Mutational analysis of a helical minibinder against a Trichinellida globin

Target, a globin domain-containing protein from Trichinellida (possibly a single domain of it): MSILKEHLEKIPINATNGGLFYKTFFTVAPPEYSKFFGMDKINPADVPGMTKFQLLGQDFLKQINKFVDCASNEDAFKKEIQQFVTNHKNYNVGPSELEKAEPAFMTFLESMTGVTPEQKTAWHGFFTKFMQAVTAC

Starting binder, 83 residues: SLNFNASLYTSEEKKIIKRILEEQIEIVDRRLDKLVEIMDERQRKGLDDEDSEETKEIEEEKDVLMKILNTLQFMLLAIMAPQ

This is the structural model for those sequences.
């Protein structure tokens, strides 16, 4: 079981944790990023109670678990990346939002479980590989 | 990418459109709230098997409602933007 998978197993995939992820995202991201979600302003404190972000965050957690599950299989990883890119054309998710996912997710992990230096290095390697694959699509 | 053009409407028309959008957003939000309750209950009962037809139907409805909500929110943003 990978270091990333062991870390993820500490975080249940549910609407509550999904909302907490997006609270962290809007806390660390530039304020104008609210407009990628069709909203003029977003107060991060309100986000855990917003069903839109509970569901988007739950889906994000599901997706990152799928990527980690196939990270050692290059063909499966590329296939999953292609599905992700196709699906996100339907949600109007922009490249700038994706760029903020790593710092937001790392902050979220720190708040939920803490992050060891080894875990931090492993996650950075994962996000580097992920962004390279997304860009190649 | 939305083709909604708010500049085609008067200030009074925008007020009416804004109210309609807010009402529709509220309706969609309430339906999504019910789906979250269903998804949470199914997860607690171990009934959320990814391959089950019921899980697929719930996920499809969620995806449709999220797309509708996204469209409504972008239209609302466009109506509220300064011209």
């Amino acid at each position: 079981m990978s270091i990333l998978k062991e870390h993820l197993e500490k975080i249940p995939i549910n609407a509550t944790n999904g909302g907490l992820f997006y609270k962290t995202f809007f806390t660390v991201a530039p304020p104008e990023y609210s407009k990628f979600f069709g909203m003029d302003k977003i107060n991060p404190a309100d986000v855990p109670g917003m069903t839109k972000f509970q569901l988007l965050g739950q889906d994000f957690l599901k997706q990152i678990n799928k990527f980690v599950d196939c990270a050692s299989n290059e063909d499966a990883f590329k296939k999953e990346i292609q599905q992700f890119v196709t699906n996100h054309k339907n949600y109007n998710v922009g490249p700038s939002e994706l760029e903020k996912a790593e710092p937001a997710f790392m902050t979220f992990l720190e708040s939920m479980t803490g992050v060891t230096p080894e875990q931090k290095t492993a996650w950075h390697g994962f996000f580097t590989k992920f962004m390279q694959a997304v860009t190649a699509c | 990418s939305l083709n909604f053009n708010a500049s085609l409407y008067t200030s009074e028309e925008k007020k009416i459109i804004k109210r309609i959008l807010e009402e529709q957003i509220e309706i969609v939000d309430r339906r999504l709230d019910k789906l979250v309750e269903i998804m949470d209950e199914r997860q607690r009962k171990g009934l959320d098997d990814e391959d089950s037809e019921e899980t697929k139907e719930i996920e499809e409805e969620k995806d449709v409602l999220m797309k509708i909500l996204n469209t409504l929110q972008f239209m609302l943003l466009a109506i509220m933007a300064p011209q």

The site included a target helix bearing Thr51, Lys52, Leu55, Leu56, Asp59 and Lys62, and a stretch from Lys35 to Asp40 where another helix gives way to a loop. The binder's first helix set Leu32, Val36 and Met39 against target Leu55, while its second ran past target Asp59 and Lys52 to Gly38. Structures and binding outcomes were all computed, and nothing was measured experimentally. Each mutant was built on the current lead, initially the starting binder, and compared with it. All mutations were in the binder.

Glu50Leu + Glu59Gln + Phe74Trp was a poorer predicted binder. Leu50, in a loop, lost the salt bridge to target Lys66, and Gln59, in the second helix, only grazed target Lys62, its former ionic partner. The larger Trp74 reached target Lys35 but left Phe37, and binder Gln73 lost contact with target Gly38. The missing charge pairs may have mattered, though their effect could not be separated from that of the bulkier ring.

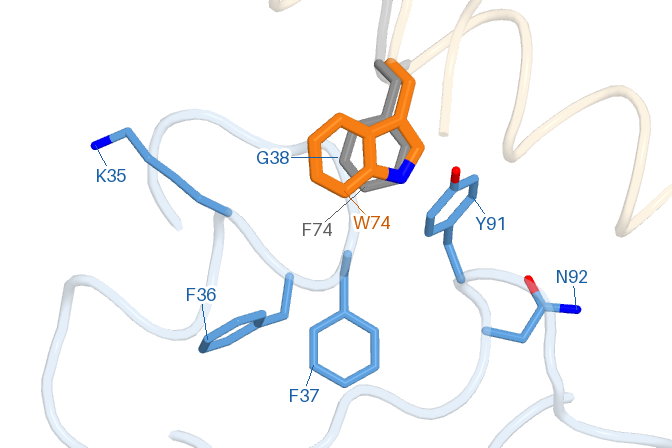
Phe74Trp beside target Lys35 to Gly38, with the old side chain in gray, the new one in orange and target residues in blue. Dashes in these pictures mark polar contacts in a single prediction; some don't hold up in repeat predictions, and the text doesn't count them.

Met39Gln + Gln73His + Leu77Arg was far less likely to bind, by the model. In the starting binder, Met39 had rested on target Leu55, Gln73 had hydrogen-bonded to target Lys52, and Leu77 had covered target Gly38 and Asp40. The mutant could not be placed reliably, so its contacts were unknown. Replacing hydrophobic side chains with polar ones on both helices was one possible cause.

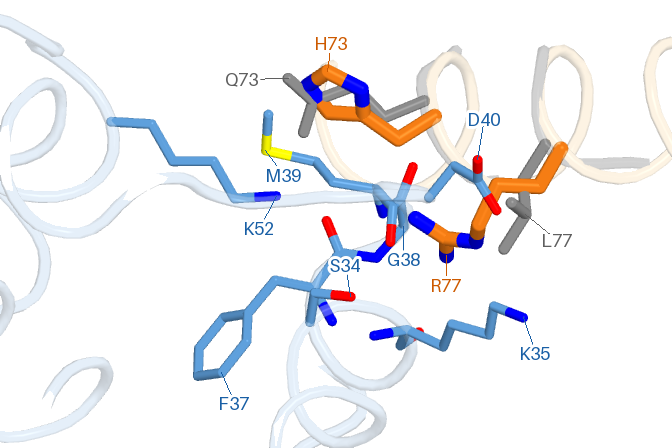
Leu77Arg and Gln73His laid onto the earlier design's pose, near target Lys35, Gly38, Asp40 and Lys52.

Phe74His was predicted to strengthen binding and became the current lead. Phenylalanine had lain against target Phe36, Phe37 and Gly38. Histidine stayed against the latter two and added hydrogen bonds to the backbone of Phe36 and Gly38. Backbone groups at the end of a helix often lack partners, so a flat ring that can also hydrogen-bond probably suited this spot better than a purely hydrophobic one.

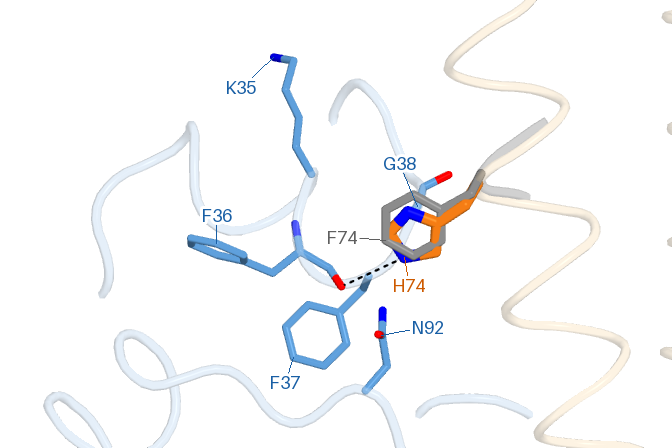
Phe74His beside target Phe36, Phe37 and Gly38.

With Glu59Gln + Lys67Phe + Leu77Phe, predicted binding weakened. Gln59 again gave up the salt bridge to target Lys62, although it also removed a negative charge near target Asp59. Position 67 had no lasting contact before or after. Phe77 added target Met39 to the leucine's contacts with Lys35, Gly38 and Asp40, but this wider coverage did not yield a net gain.

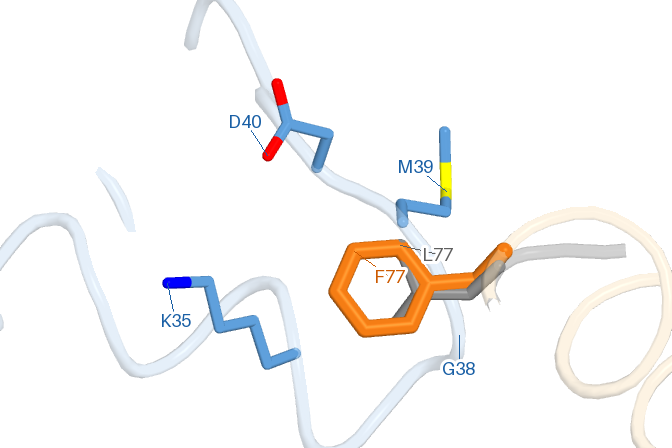
Leu77Phe beside target Lys35, Gly38, Met39 and Asp40.

The model rated Asp63Asn + Gln73Leu as less likely to bind. Asn63, in the second helix, removed a like-charge pairing with target Asp59 and formed no stable contact in its place. Leu73 lay against target Gly38 and Lys52 without the glutamine's hydrogen bond, and binder His74 lost contact with target Phe37. These changes did not establish which mutation was responsible.

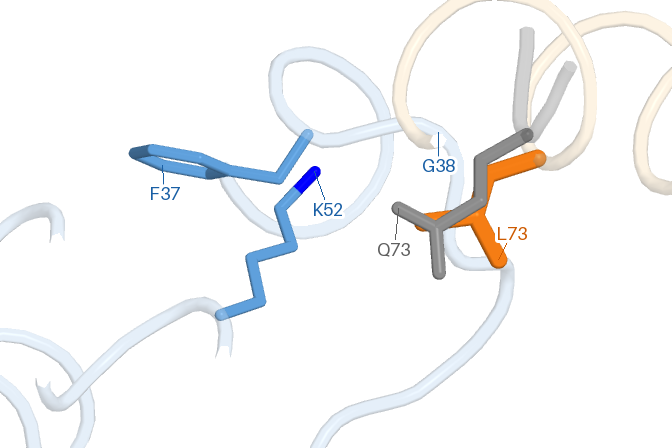
Gln73Leu beside target Phe37, Gly38 and Lys52.

Lys62Glu + Lys67Val + His74Thr was a much poorer predicted binder. Binder Glu62 still touched target Leu55, but the charge reversal abolished the salt bridge to target Asp59. Val67 only brushed target Tyr91, and the short Thr74 made none of the histidine's backbone hydrogen bonds, hardly reaching target Gly38. On the first helix, Leu32 and Met39 lost target Leu55 and Gln43 lost its hydrogen bond to the target Ile13 backbone, suggesting that the whole interface had loosened.

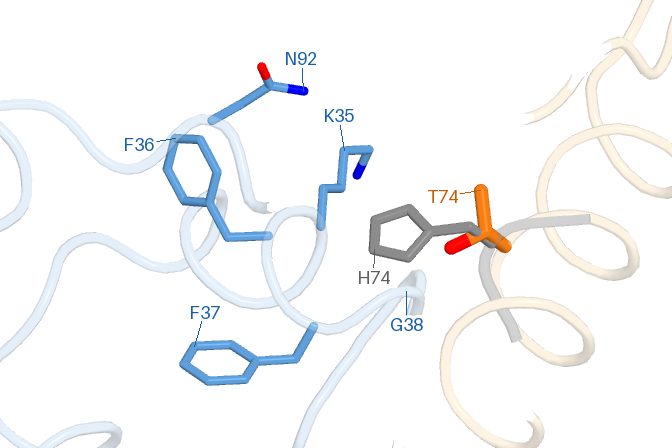
His74Thr beside target Lys35 to Gly38 and Asn92.

Arg19Glu left predicted binding essentially unchanged and was not retained. Neither side chain at this position on the first helix made steady contact with the target, which probably explains why reversing the charge was tolerated.

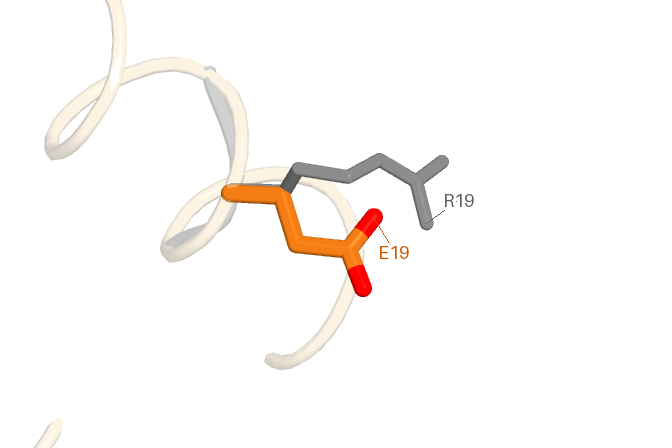
Arg19Glu, with no target residue close enough to be drawn.

For Gln43Met + Lys62Leu + Lys67Tyr, the modelled likelihood of binding fell sharply. Methionine cannot donate the hydrogen bond that Gln43 had made to the target Ile13 backbone, and leucine cannot pair with target Asp59 as the binder's Lys62 had. Lys67 had held no stable contact. No dependable pose emerged, so the loss of these polar links remained only a plausible explanation.

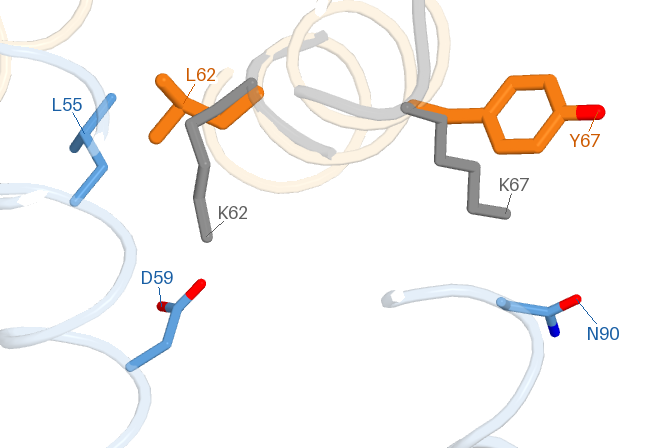
Lys67Tyr and Lys62Leu laid onto the earlier design's pose, near target Leu55, Asp59 and Asn90.

Asp63Glu + Lys67Arg + Leu69Val was predicted to weaken binding greatly, although each exchange was chemically conservative. Glu63 kept a negative charge near target Asp59, and Arg67 only skimmed target Tyr91. The shorter Val69 lost the leucine's contact with target Lys52, while the binder's Lys62 came close to the like-charged Lys62 of the target. Lost packing and added repulsion may both have contributed.

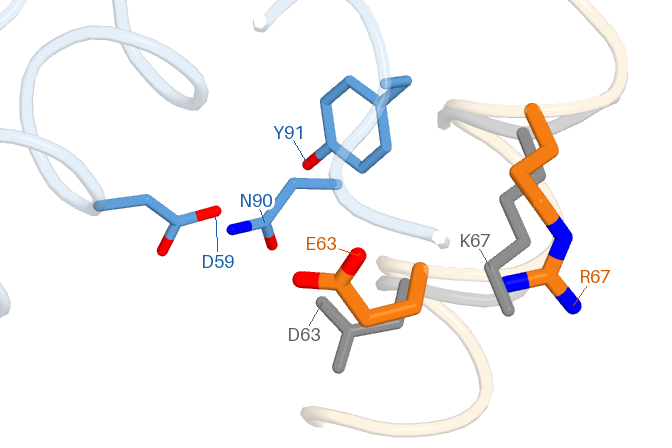
Asp63Glu and Lys67Arg near target Asp59, Asn90 and Tyr91.

Lys62Trp on its own made binding less likely, by the model. The binder took up a different pose, in which the tryptophan hydrogen-bonded to target Asn92, and the lysine's contacts with target Leu55 and Asp59 were gone. Lysine offers a hydrocarbon stem for the leucine and a positive tip for the aspartate, a combination that may have helped hold the original pose.

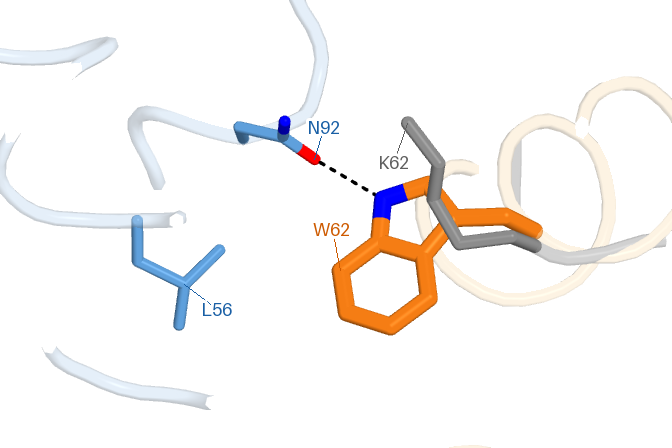
Lys62Trp near target Leu56 and Asn92, with the old binder laid onto the new pose.

Asp33Ala + Asn70Asp + Gln73Leu was a better predicted binder and took over as the current lead. Ala33, on the first helix, gave up a hydrogen bond to target Thr51. Asp70, like the asparagine before it, made only glancing contacts, now with target Phe36, Lys52, Asn90 and Tyr91. Leu73 again lay against target Gly38 and Lys52, and binder His74 gained a hydrogen bond to the target Lys35 backbone. That bond may have helped, but no single mutation could be credited. Gln73Leu had now appeared in both a loss and a gain, so its companions evidently mattered.

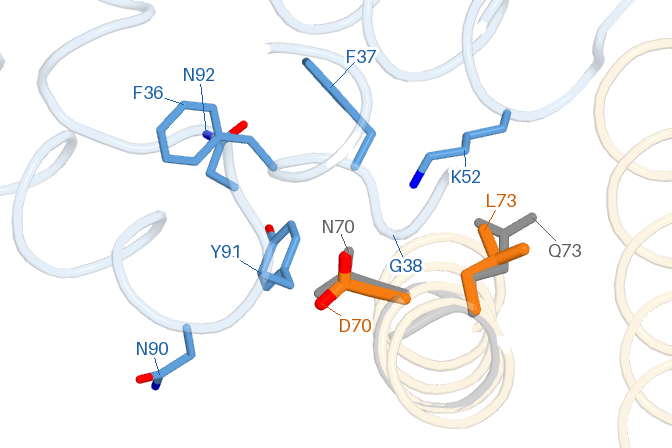
Gln73Leu and Asn70Asp near target Phe36, Gly38, Lys52 and Tyr91.

Leu73Asp + Met80Lys was more likely to bind, by the model, and both mutations were carried forward into a new lead. Asp73 preserved the contact with target Gly38 and formed a salt bridge with target Lys52, which the leucine had merely leaned against. Position 80, further along the second helix, had no persistent contact in either form. The new charge pair was the likelier explanation, although the mutations were not tested separately.

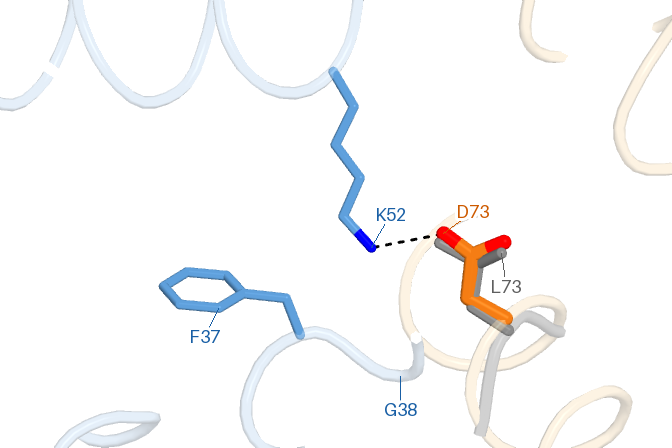
Leu73Asp beside target Phe37, Gly38 and Lys52.

Val36Met + Leu77Ile was predicted to weaken binding. Met36 extended beyond the valine's partner, target Leu55, to Ala15, Thr51 and Gln54, and binder Lys80 gained a salt bridge with target Asp40. However, the β-branched Ile77 exchanged target Gly38 for Met39, and binder His74 lost its hydrogen bond to the Gly38 backbone. The disturbance around this glycine may have outweighed the added contacts.

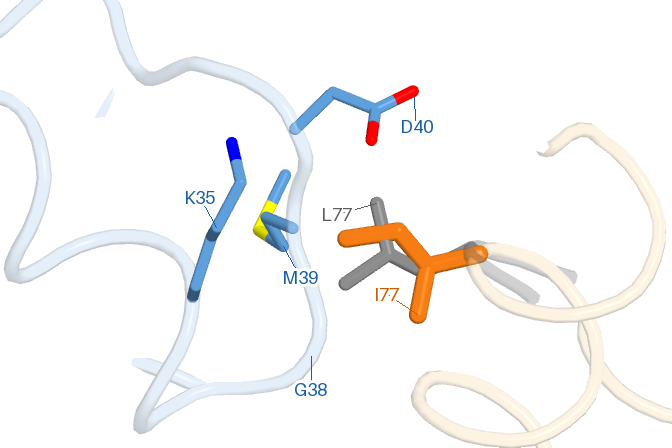
Leu77Ile beside target Lys35, Gly38, Met39 and Asp40.

Asp63Asn alone made no appreciable difference to predicted binding, and the current lead stood. Asparagine removed the like-charge pairing with target Asp59 and only grazed that residue. The apparent repulsion therefore seemed to cost little.

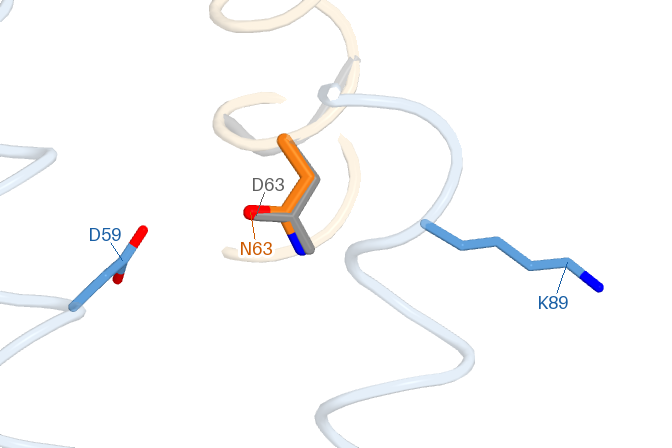
Asp63Asn near target Asp59 and Lys89.

Gln43Arg + Lys62Pro + Asp73Glu proved a far poorer predicted binder. Arg43 rested against target Asn14 instead of hydrogen-bonding to the Ile13 backbone. Pro62 lost the contacts with target Leu55 and Asp59, and binder Glu59 no longer lay near that aspartate. Because proline disrupts helices, it may have distorted this segment. Glu73 kept the salt bridge to target Lys52, making it a less obvious cause.

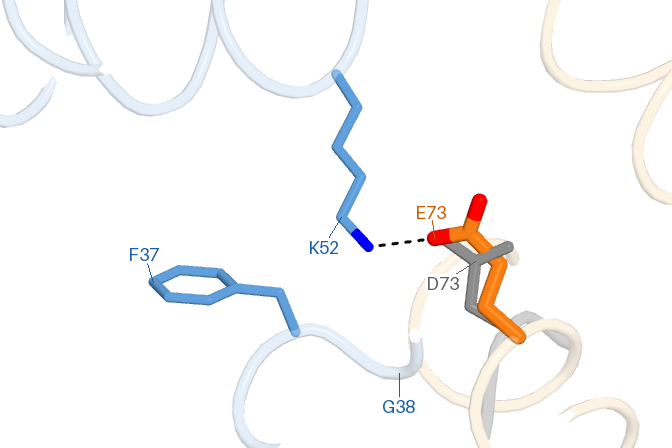
Asp73Glu beside target Phe37, Gly38 and Lys52.

The model found Glu12Ala + Asp70Asn + Leu77Glu less likely to bind. Position 12 stayed clear of the target, and position 70 remained at the fringe of the interface. Glu77 hydrogen-bonded to the target Asp40 backbone, but it lost the leucine's contact with target Lys35 and brought its negative charge close to that of Asp40. This mismatch could have contributed to the decline.

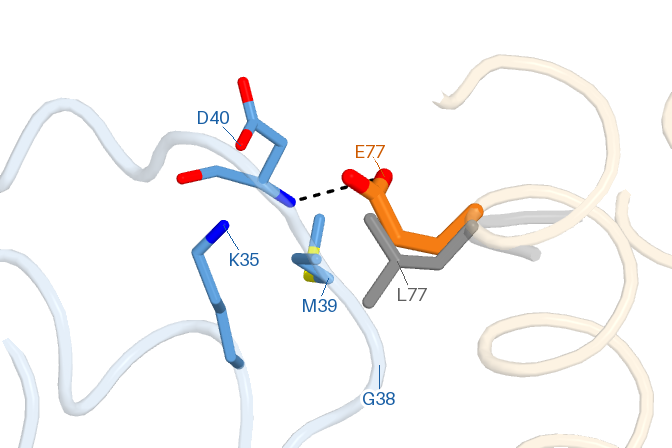
Leu77Glu beside target Lys35, Gly38, Met39 and Asp40.

Leu32Thr lowered the predicted likelihood of binding. Leucine had sat against target Leu55, whereas the smaller, polar threonine made only faint contact with it and with target Thr51. Binder Met39 regained contact with that leucine, and the binder's Lys62 approached the target's Lys62. Reduced hydrophobic cover of target Leu55 was the simplest interpretation.

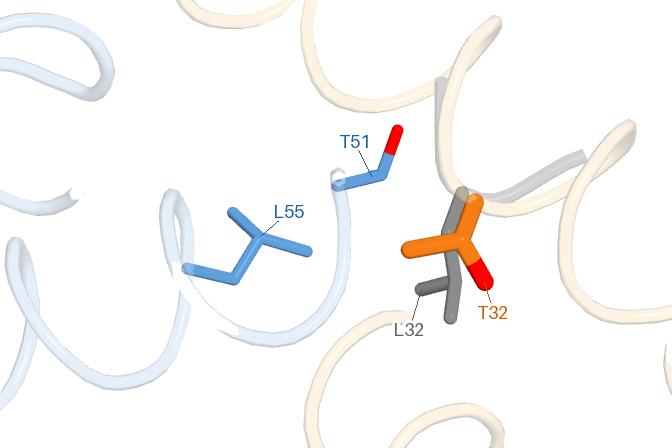
Leu32Thr beside target Thr51 and Leu55.

Ala33Asn was about as likely to bind as the current lead, by the model, and was not adopted. Asparagine restored a hydrogen bond to target Thr51, which alanine had scarcely reached. The bond appeared to add little, perhaps because water could satisfy the same groups.

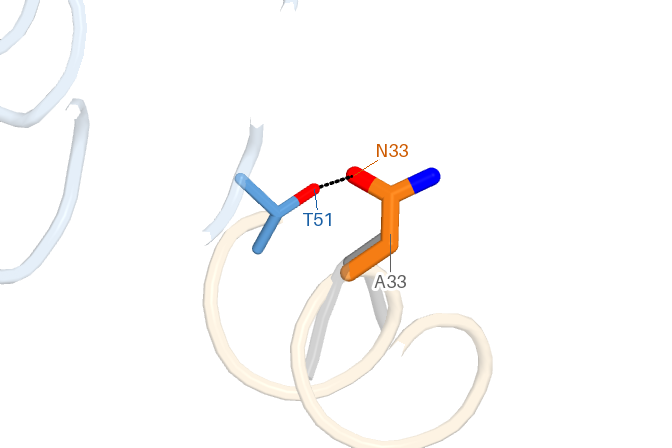
Ala33Asn beside target Thr51.

The best design overall was thus the Leu73Asp + Met80Lys mutant, which differed from the start by Asp33Ala + Asn70Asp + Gln73Asp + Phe74His + Met80Lys. It was a far better predicted binder than the starting design, and its interface was modelled with confidence.

Final sequence: SLNFNASLYTSEEKKIIKRILEEQIEIVDRRLAKLVEIMDERQRKGLDDEDSEETKEIEEEKDVLMKILDTLDHMLLAIKAPQ

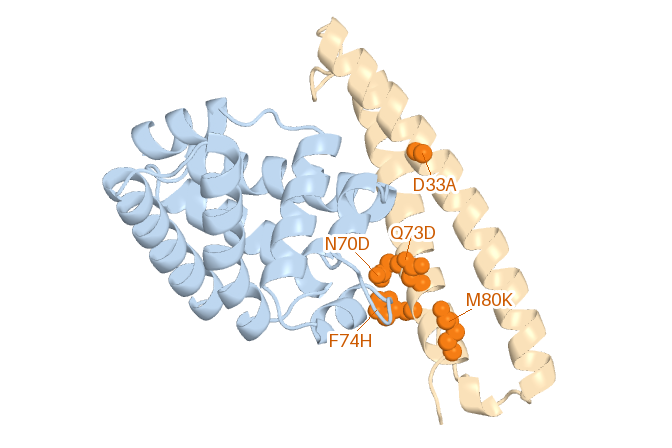
The whole final complex, with the target in pale blue, the binder in pale orange and side chains that differ from the start as orange spheres.

The predictions favored hydrophobic cover of target Leu55, supplied by binder Leu32, Val36 and Met66, together with a lysine at binder position 62 that reached both this leucine and target Asp59. At target Lys35 to Gly38 they favored a ring able to hydrogen-bond to the backbone, binder His74, with Leu77 alongside. Single mutations supported the choices at positions 32, 62 and 74. Evidence from combined mutations was less direct, but pointed to an acidic residue at 73 and a leucine at 69 for target Lys52, a glutamate at 59 for target Lys62, and a glutamine at 43 for the target Ile13 backbone.

The predictions disfavored a small polar residue at binder position 32 and every tested replacement of binder Lys62. Mutants that replaced Leu77 with a charged, aromatic or β-branched residue also fared worse, always alongside other changes. Positions 19, 33 and 63 tolerated the single exchanges tried, and neither an extra hydrogen bond nor broader contact was by itself a reliable sign of stronger predicted binding.